Tuning a minibinder against a YopX domain protein

A tryptophan stood out at this site, on a strand with backbone groups available for pairing and with acidic residues close by. It belonged to our target, a YopX protein domain-containing protein from Bacilli, and the sequence here may be just one domain of that protein.

The target sequence: MNDSIYRSEKIVKIRILKDVFWEDWGTLRKVFKKGHICKARETFLDGESIGVSAESQFYEGVSDGLSDDEYEIIEEVAE

The starting minibinder, 81 residues long: NNASYKLPPILFILDTRKEGDNYAIFARAVDGTEYRFTFKEKSPFIKAAKLIMSYRISLEELLRILSEMADVRIEIIKPPQ

Here is the predicted structure of the unmutated complex.
Amino acid sequence: MNDSIYRSEKIVKIRILKDVFWEDWGTLRKVFKKGHICKARETFLDGESIGVSAESQFYEGVSDGLSDDEYEIIEEVAE
Amino acid sequence: NNASYKLPPILFILDTRKEGDNYAIFARAVDGTEYRFTFKEKSPFIKAAKLIMSYRISLEELLRILSEMADVRIEIIKPPQ
């Protein structure tokens, strides 16, 4: 019997720990800036965090997942 | 001086399921290929989901890392478009 894994999300406040660039066929775009504080969506599978995603302050509609060394959570936003 | 340089997202999770005693991730690559990754243990399943979501490495390298995990099965369930 196949069952979906319980997936949940919560909004957290994060600090970006390093500049993050996209390398796109020789073009670099800075999508996140070191020191920026923003809201991010933390995703959980069966209660285990698999990371966060955030919207770029520089490019509307651009969101990306962040590696563990690219952010720190500074506040959990209450629902 | 300490910056990340990475690819735009190249693999997207479509679904995650428990299939009997196994864990499965269904994912789609930008070329339309759809994969099923099947894990016997929760820890590698969570690690794989985290790699797909949060770390940008080439698709070839991601598949290599997954193929080296114990008891991981990789299947193509839809060919590239």
């Amino acid at each position: 019997m196949n069952d979906s894994i319980y997936r949940s999300e919560k909004i957290v406040k994060i600090r970006i720990l390093k500049d993050v660039f996209w390398e796109d066929w020789g073009t670099l775009r800075k999508v996140f800036k070191k020191g920026h504080i923003c809201k991010a969506r933390e995703t959980f599978l069966d209660g285990e965090s698999i990371g966060v995603s955030a919207e770029s302050q520089f490019y509307e509609g651009v969101s990306d997942g962040l590696s563990d060394d690219e952010y720190e959570i500074i506040e959990e936003v209450a629902e | 001086n300490n910056a990340s340089y990475k690819l735009p997202p190249i693999l997207f999770i479509l679904d995650t399921r428990k299939e009997g005693d196994n864990y499965a991730i269904f994912a789609r690559a930008v070329d339309g290929t759809e994969y099923r990754f099947t894990f016997k243990e929760k820890s590698p399943f969570i690690k794989a989901a985290k790699l797909i979501m949060s770390y940008r490495i080439s698709l070839e390298e991601l598949l290599r890392i997954l193929s080296e995990m114990a008891d991981v099965r990789i299947e193509i369930i839809k060919p590239p478009q």

At the outset, the binder's first strand paired with the target strand bearing that tryptophan, W22. Its second strand lay by target I5, and its first helix covered target L45 and I50. Every structure here was computed, and every change in binding reflects how a structure prediction model rated the interface, with nothing measured.

Round one made the edits K6R, P8G and I10R, and the variant came out ahead in the prediction. On the first strand, R6 did what lysine had done, pairing backbones with target F21 and E23 and forming salt bridges to target D64 and E70. In the following loop, G8 gave up most of proline's contact with target W22 and D24, while position 10 had no settled partner before or after. The contacts did not explain the gain, but all three edits went forward in the incumbent, the best design so far.

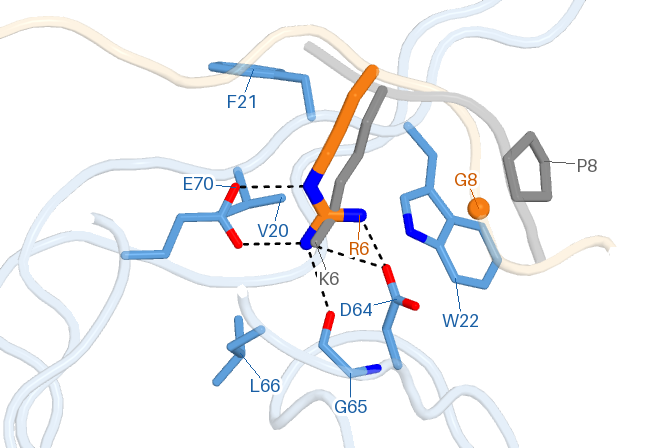
K6R and P8G near target F21, W22, D64 and E70, with old side chains in gray, new ones in orange and target residues in blue. In every panel, a dashed line is a polar contact in that particular model; the text follows the consensus of the predictions, so the two can differ.

Round two tried G8R and S67R, which were predicted to impair binding greatly. Binder R8 reached target W22 and formed a salt bridge with D24, but also approached the positive target R29. Binder position 67, in the second helix, stayed clear of the interface. Charge repulsion or the loss of glycine's flexibility may have outweighed the new bridge.

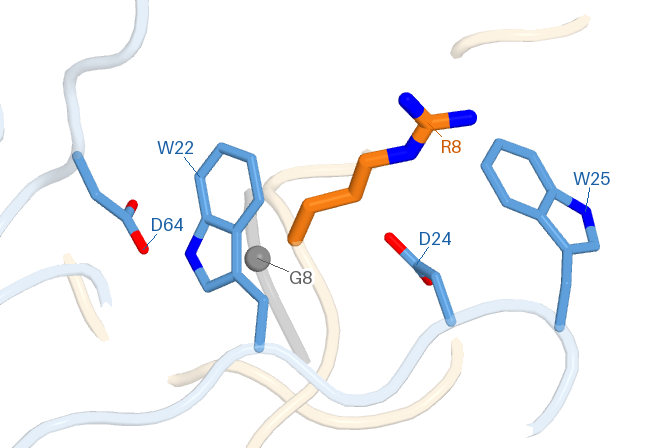
G8R beside target W22, D24, W25 and D64.

With V30D and M53H, the design in round three was more likely to bind, by the model. On the first helix, histidine kept methionine's contacts with target I50, G51 and V52 and added G65, perhaps because a flat ring suits a surface partly made of glycines. Binder D30, in a loop, came close to the like charge of target D24, hardly an obvious benefit, though neither edit was tested alone. This became the incumbent. In its modelled structure, binder R10 lay against target W22 and bridged to D24, and binder G8 made a backbone hydrogen bond with target E23.

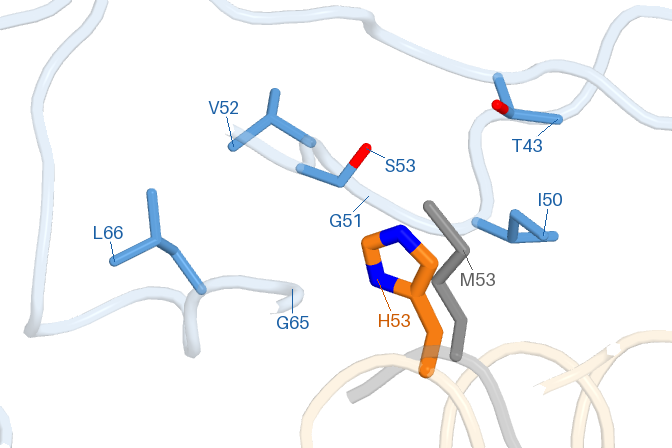
M53H among target I50, G51, V52 and G65.

Round four brought R10Y and K50W and came out far behind in the prediction. The model could not place this binder reliably, so there were no new contacts to read. Both edits removed positive charges that had been paired with target acids, R10 with D24 and K50 with E48, a plausible cost on so acidic a surface.

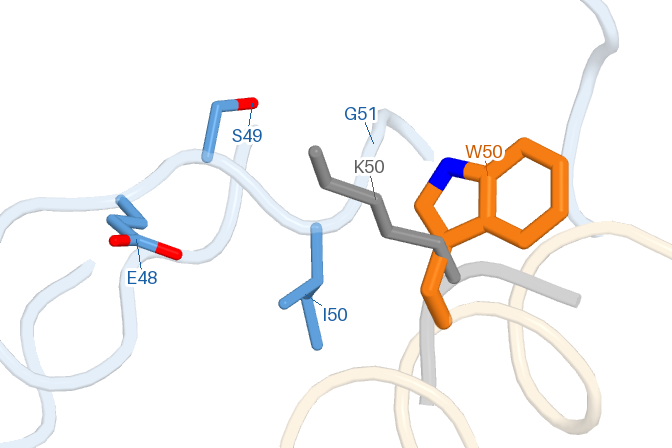
K50W with target E48, S49 and I50.

In round five, F12Y, A49I and H53R were expected to reduce affinity sharply. On the second strand, Y12 only grazed target W22, where phenylalanine had rested against it. On the helix, the larger I49 met target L45 instead of I50, and R53 kept I50 but lost target G51, V52 and G65. The fit seemed to suffer in both regions.

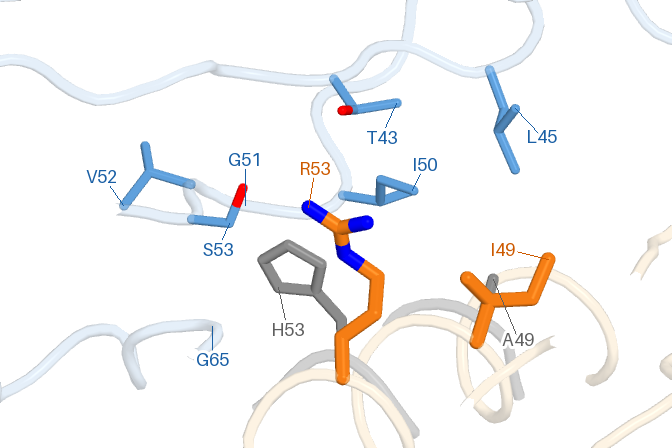
H53R and A49I near target L45, I50, G51 and V52.

Round six, L7E with F45Y, left predicted binding about the same. On the first strand, E7 replaced leucine's contact with target E23 by an encounter between negative charges. On the helix, Y45 covered target I5 and L45 just as phenylalanine had. Either both edits were tolerated or their effects cancelled, and the incumbent stayed.

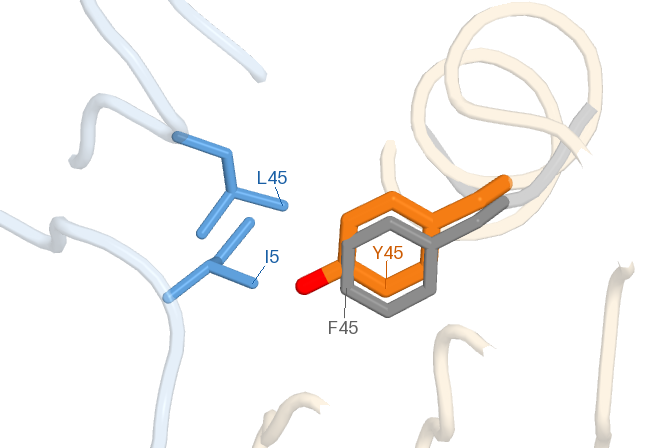
F45Y against target I5 and L45.

Round seven combined R6K, R10S and H53R, making the design much less likely to bind, by the model. Binder K6 retained the strand pairing and bridged to target D64 and E70, so it looked well accommodated. The short S10, however, lost target W22 and D24, and R53 traded much of histidine's packing for a hydrogen bond to target T43. Those losses seemed the likelier causes.

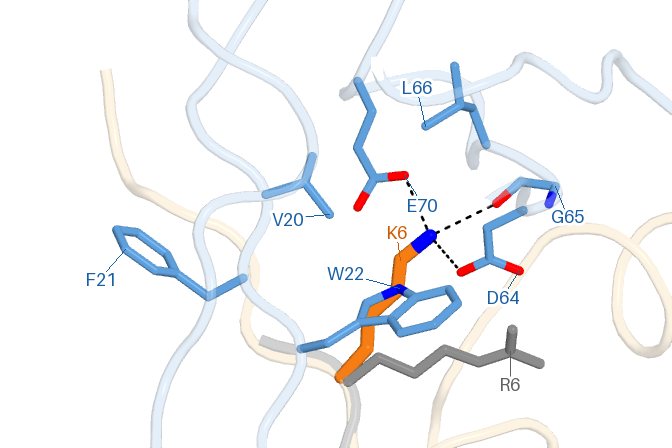
R6K amid target V20, W22, D64 and E70.

L7G, K18R and H53R, in round eight, were predicted to impair binding severely. Binder G7 no longer touched target E23, and the neighbouring G8 lost its backbone bond to that residue, perhaps because consecutive glycines loosened the strand. Binder R18, on the second strand, added target D3 to its contact with I5. R53 hydrogen-bonded to target T43 and S53, but again left G51, V52 and G65.

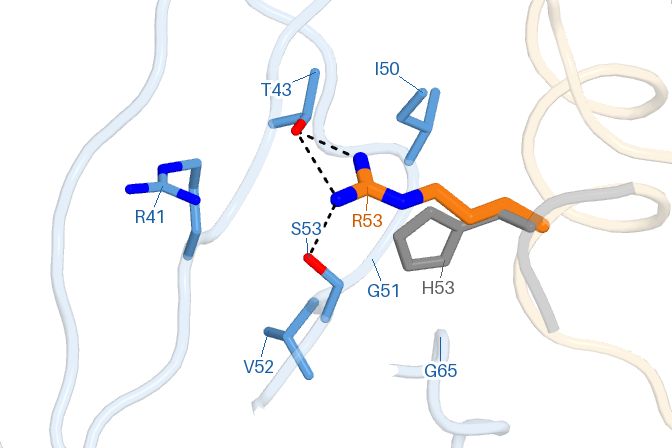
H53R near target T43, I50 and S53.

Round nine introduced Y5K, A49I and R56K, and the variant fell far behind in the prediction, with no trustworthy placement on the target. In the incumbent, Y5 had lain on target F21 and L28, A49 on target I50, and loop residue R56 had linked target D64, E70 and the G65 backbone. Lysine offers neither tyrosine's ring nor arginine's spread of hydrogen bond donors, which may have mattered.

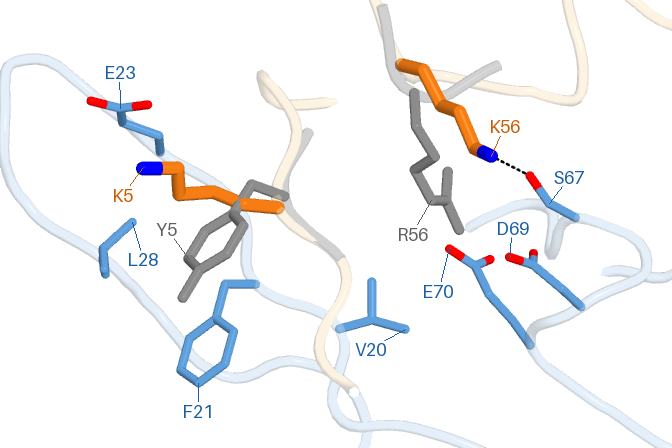
R56K and Y5K with target F21, L28 and E70.

In round ten, K50Y and H53Y were expected to reduce affinity substantially. Binder Y50 stayed on target I50 but exchanged the salt bridge with E48 for a hydrogen bond to D68. Y53 kept target I50, G51 and V52 and bonded to T43, losing G65. Binder S54 also slipped off target L66, suggesting that the bulkier rings shifted the helix.

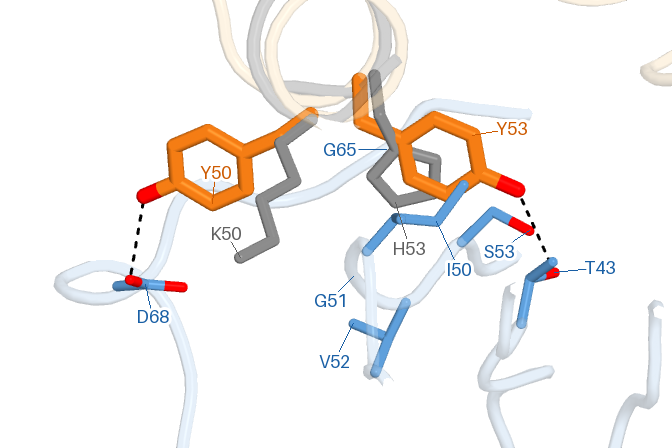
H53Y and K50Y around target T43, I50 and D68.

Round eleven tested S4Y, F12W and F45Y, and by the model this design was far less likely to bind. The small S4 had paired backbones with target D19 and F21 and hydrogen-bonded to target K18 and E70. Tyrosine merely leaned on F21, and binder Y5 moved to target W22 and E23, as though the strand had slipped out of register. Binder W12 lost target W22, while Y45 kept its usual partners.

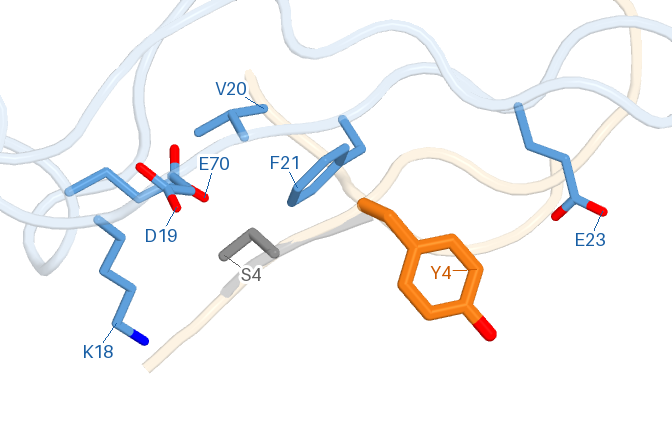
S4Y beside target K18, D19, F21 and E70.

R6H, R10L and T16L followed in round twelve and came out well behind in the prediction, by a large margin. Binder H6 preserved the backbone pairing but lost the salt bridge to target D64, and L10 let go of target W22 and D24. On the second strand, L16 swapped hydrogen bonds with target R7 for contact with L45. Each edit removed a polar interaction, which probably added up.

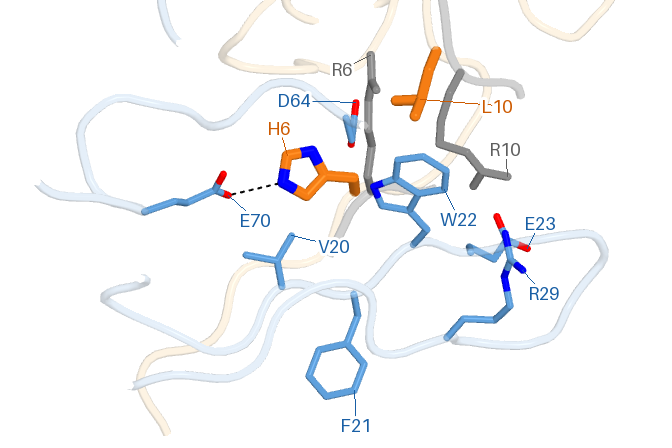
R6H and R10L near target W22, R29, D64 and E70.

Round thirteen made N2W, Y5W and A49K, together predicted to impair binding heavily. No dependable complex emerged. Binder N2 had only brushed target K18 and D19, whereas Y5 and A49 had sat on hydrophobic patches. A larger ring at position 5 or a charge beside target I50 might have fitted poorly, but that remained conjecture.

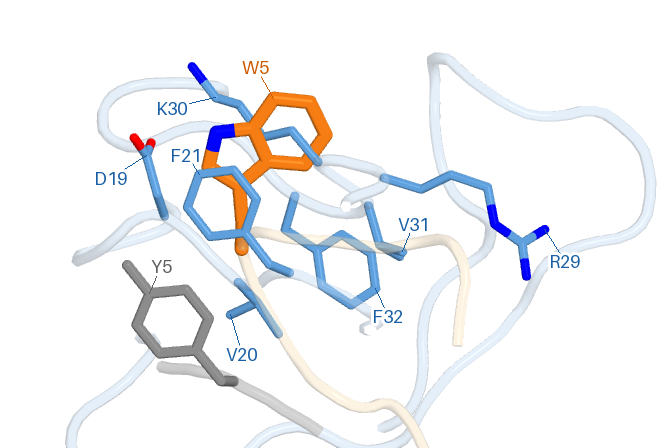
Y5W, with the variant laid onto the earlier design's pose, near target F21, R29 and V31.

Round fourteen paired G8R with K18R, and affinity was expected to drop steeply. Binder R8 bridged to target D24 and touched W25, while R18 gained a backbone bond with target D3. Yet position 8 lost its backbone bond to target E23, and binder R10 came off W22. Both variants carrying R8 had now fared badly, hinting that this loop was better served by glycine.

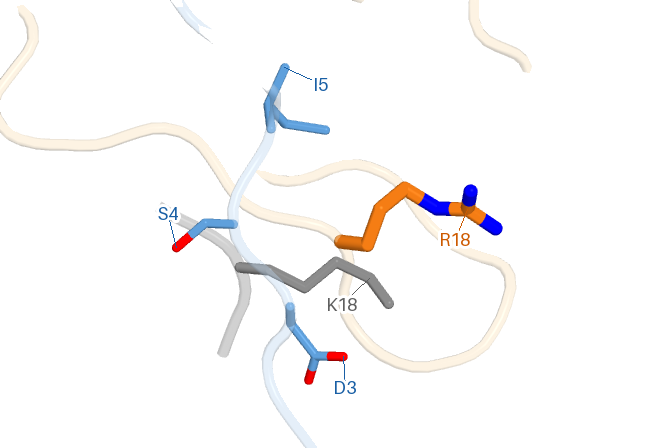
K18R beside target D3, S4 and I5.

With R17L and I46Y, round fifteen landed far behind in the prediction, and the model found no convincing way to seat the binder. R17, on the second strand, had scarcely reached target I5, while helix residue I46 had rested on target E48. Tyrosine may have crowded that spot, though no new contacts were available to show it.

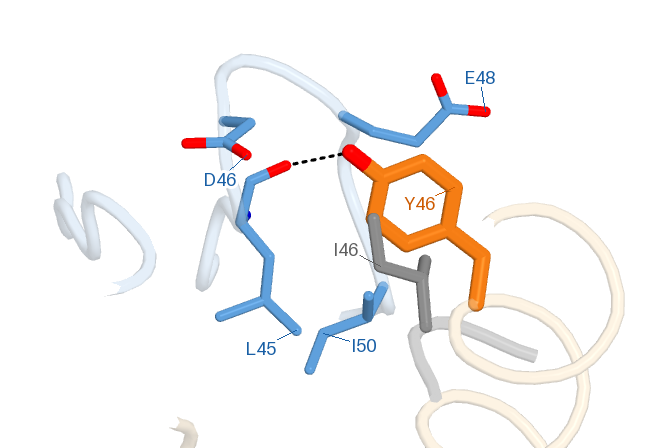
I46Y near target L45, D46, E48 and I50.

Round sixteen joined Y5V to R17L and was predicted to impair binding. The short V5 only skimmed target F21 and L28, which tyrosine had covered, and L17 stayed as marginal to target I5 as arginine had been. Lost aromatic packing was the likelier explanation. The milder setback also suggested that R17L alone had not caused the previous round's large one.

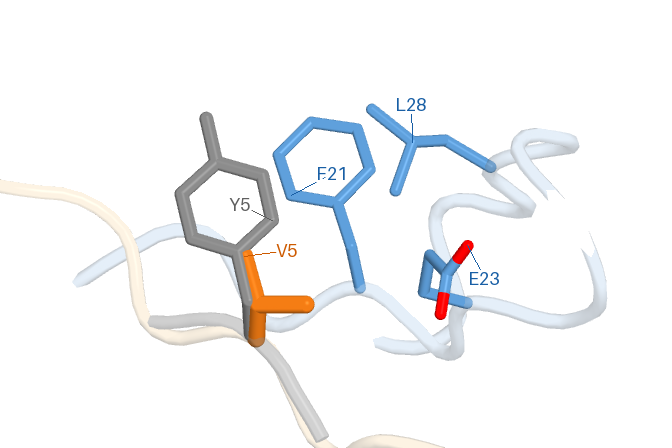
Y5V with target F21, E23 and L28.

In round seventeen, F12I, H53F and S54N made the design much less likely to bind, by the model. Binder I12 lost target W22. On the helix, F53 kept target I50, G51 and V52 and reached T43 and S53 instead of G65, while N54 retained target L66 and S67 and added G65 and a bond to the L66 backbone. Since the helix remained well engaged, the missing ring at position 12 was a reasonable suspect, though it was not isolated.

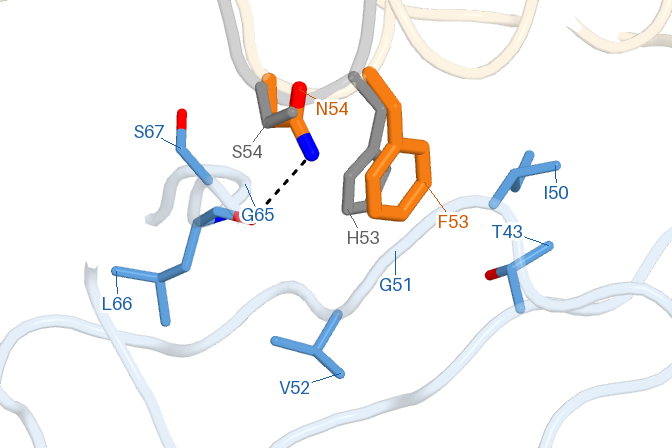
H53F and S54N among target I50, V52, G65, L66 and S67.

The best design overall was therefore the incumbent from round three, carrying K6R, P8G, I10R, V30D and M53H. It came out far ahead of the start in the prediction, with a confidently modelled interface.

Its sequence: NNASYRLGPRLFILDTRKEGDNYAIFARADDGTEYRFTFKEKSPFIKAAKLIHSYRISLEELLRILSEMADVRIEIIKPPQ

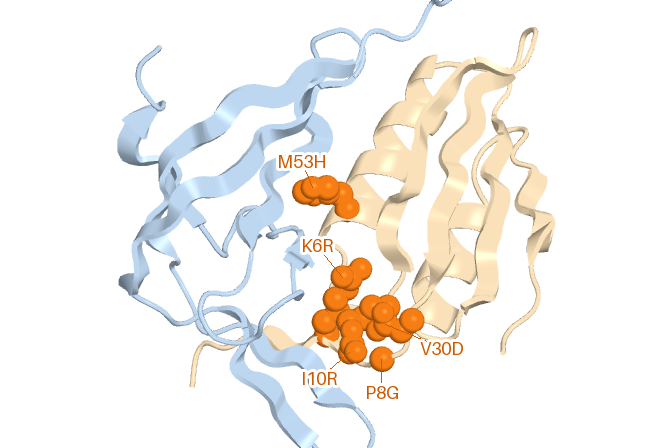
The whole final complex, with the target in pale blue, the binder in pale orange and side chains that differ from the start as orange spheres.

So what did this target want from a binder? Edits always came in groups, so the preferences at single positions are inferences. The predictions favored a strand paired along target D19 to E23, with a small polar residue at binder position 4, tyrosine at 5 over target F21 and L28, and glycine at 8. They favored phenylalanine at 12 and arginine at 10 against target W22, and positive side chains at 6, 10, 50 and 56 to meet the target acids D24, E48, D64 and E70.

Along the helix, the predictions favored an aromatic ring at binder position 45 over target I5 and L45, alanine at 49 against target I50, and histidine at 53 reaching from there to target G65. The things to avoid were bulk at binder positions 4, 8 and 49, arginine at 53, and stripping the charges that faced the target's acids. New contacts repeatedly failed to improve predicted binding when strand pairing or the packing around target W22 was lost along the way.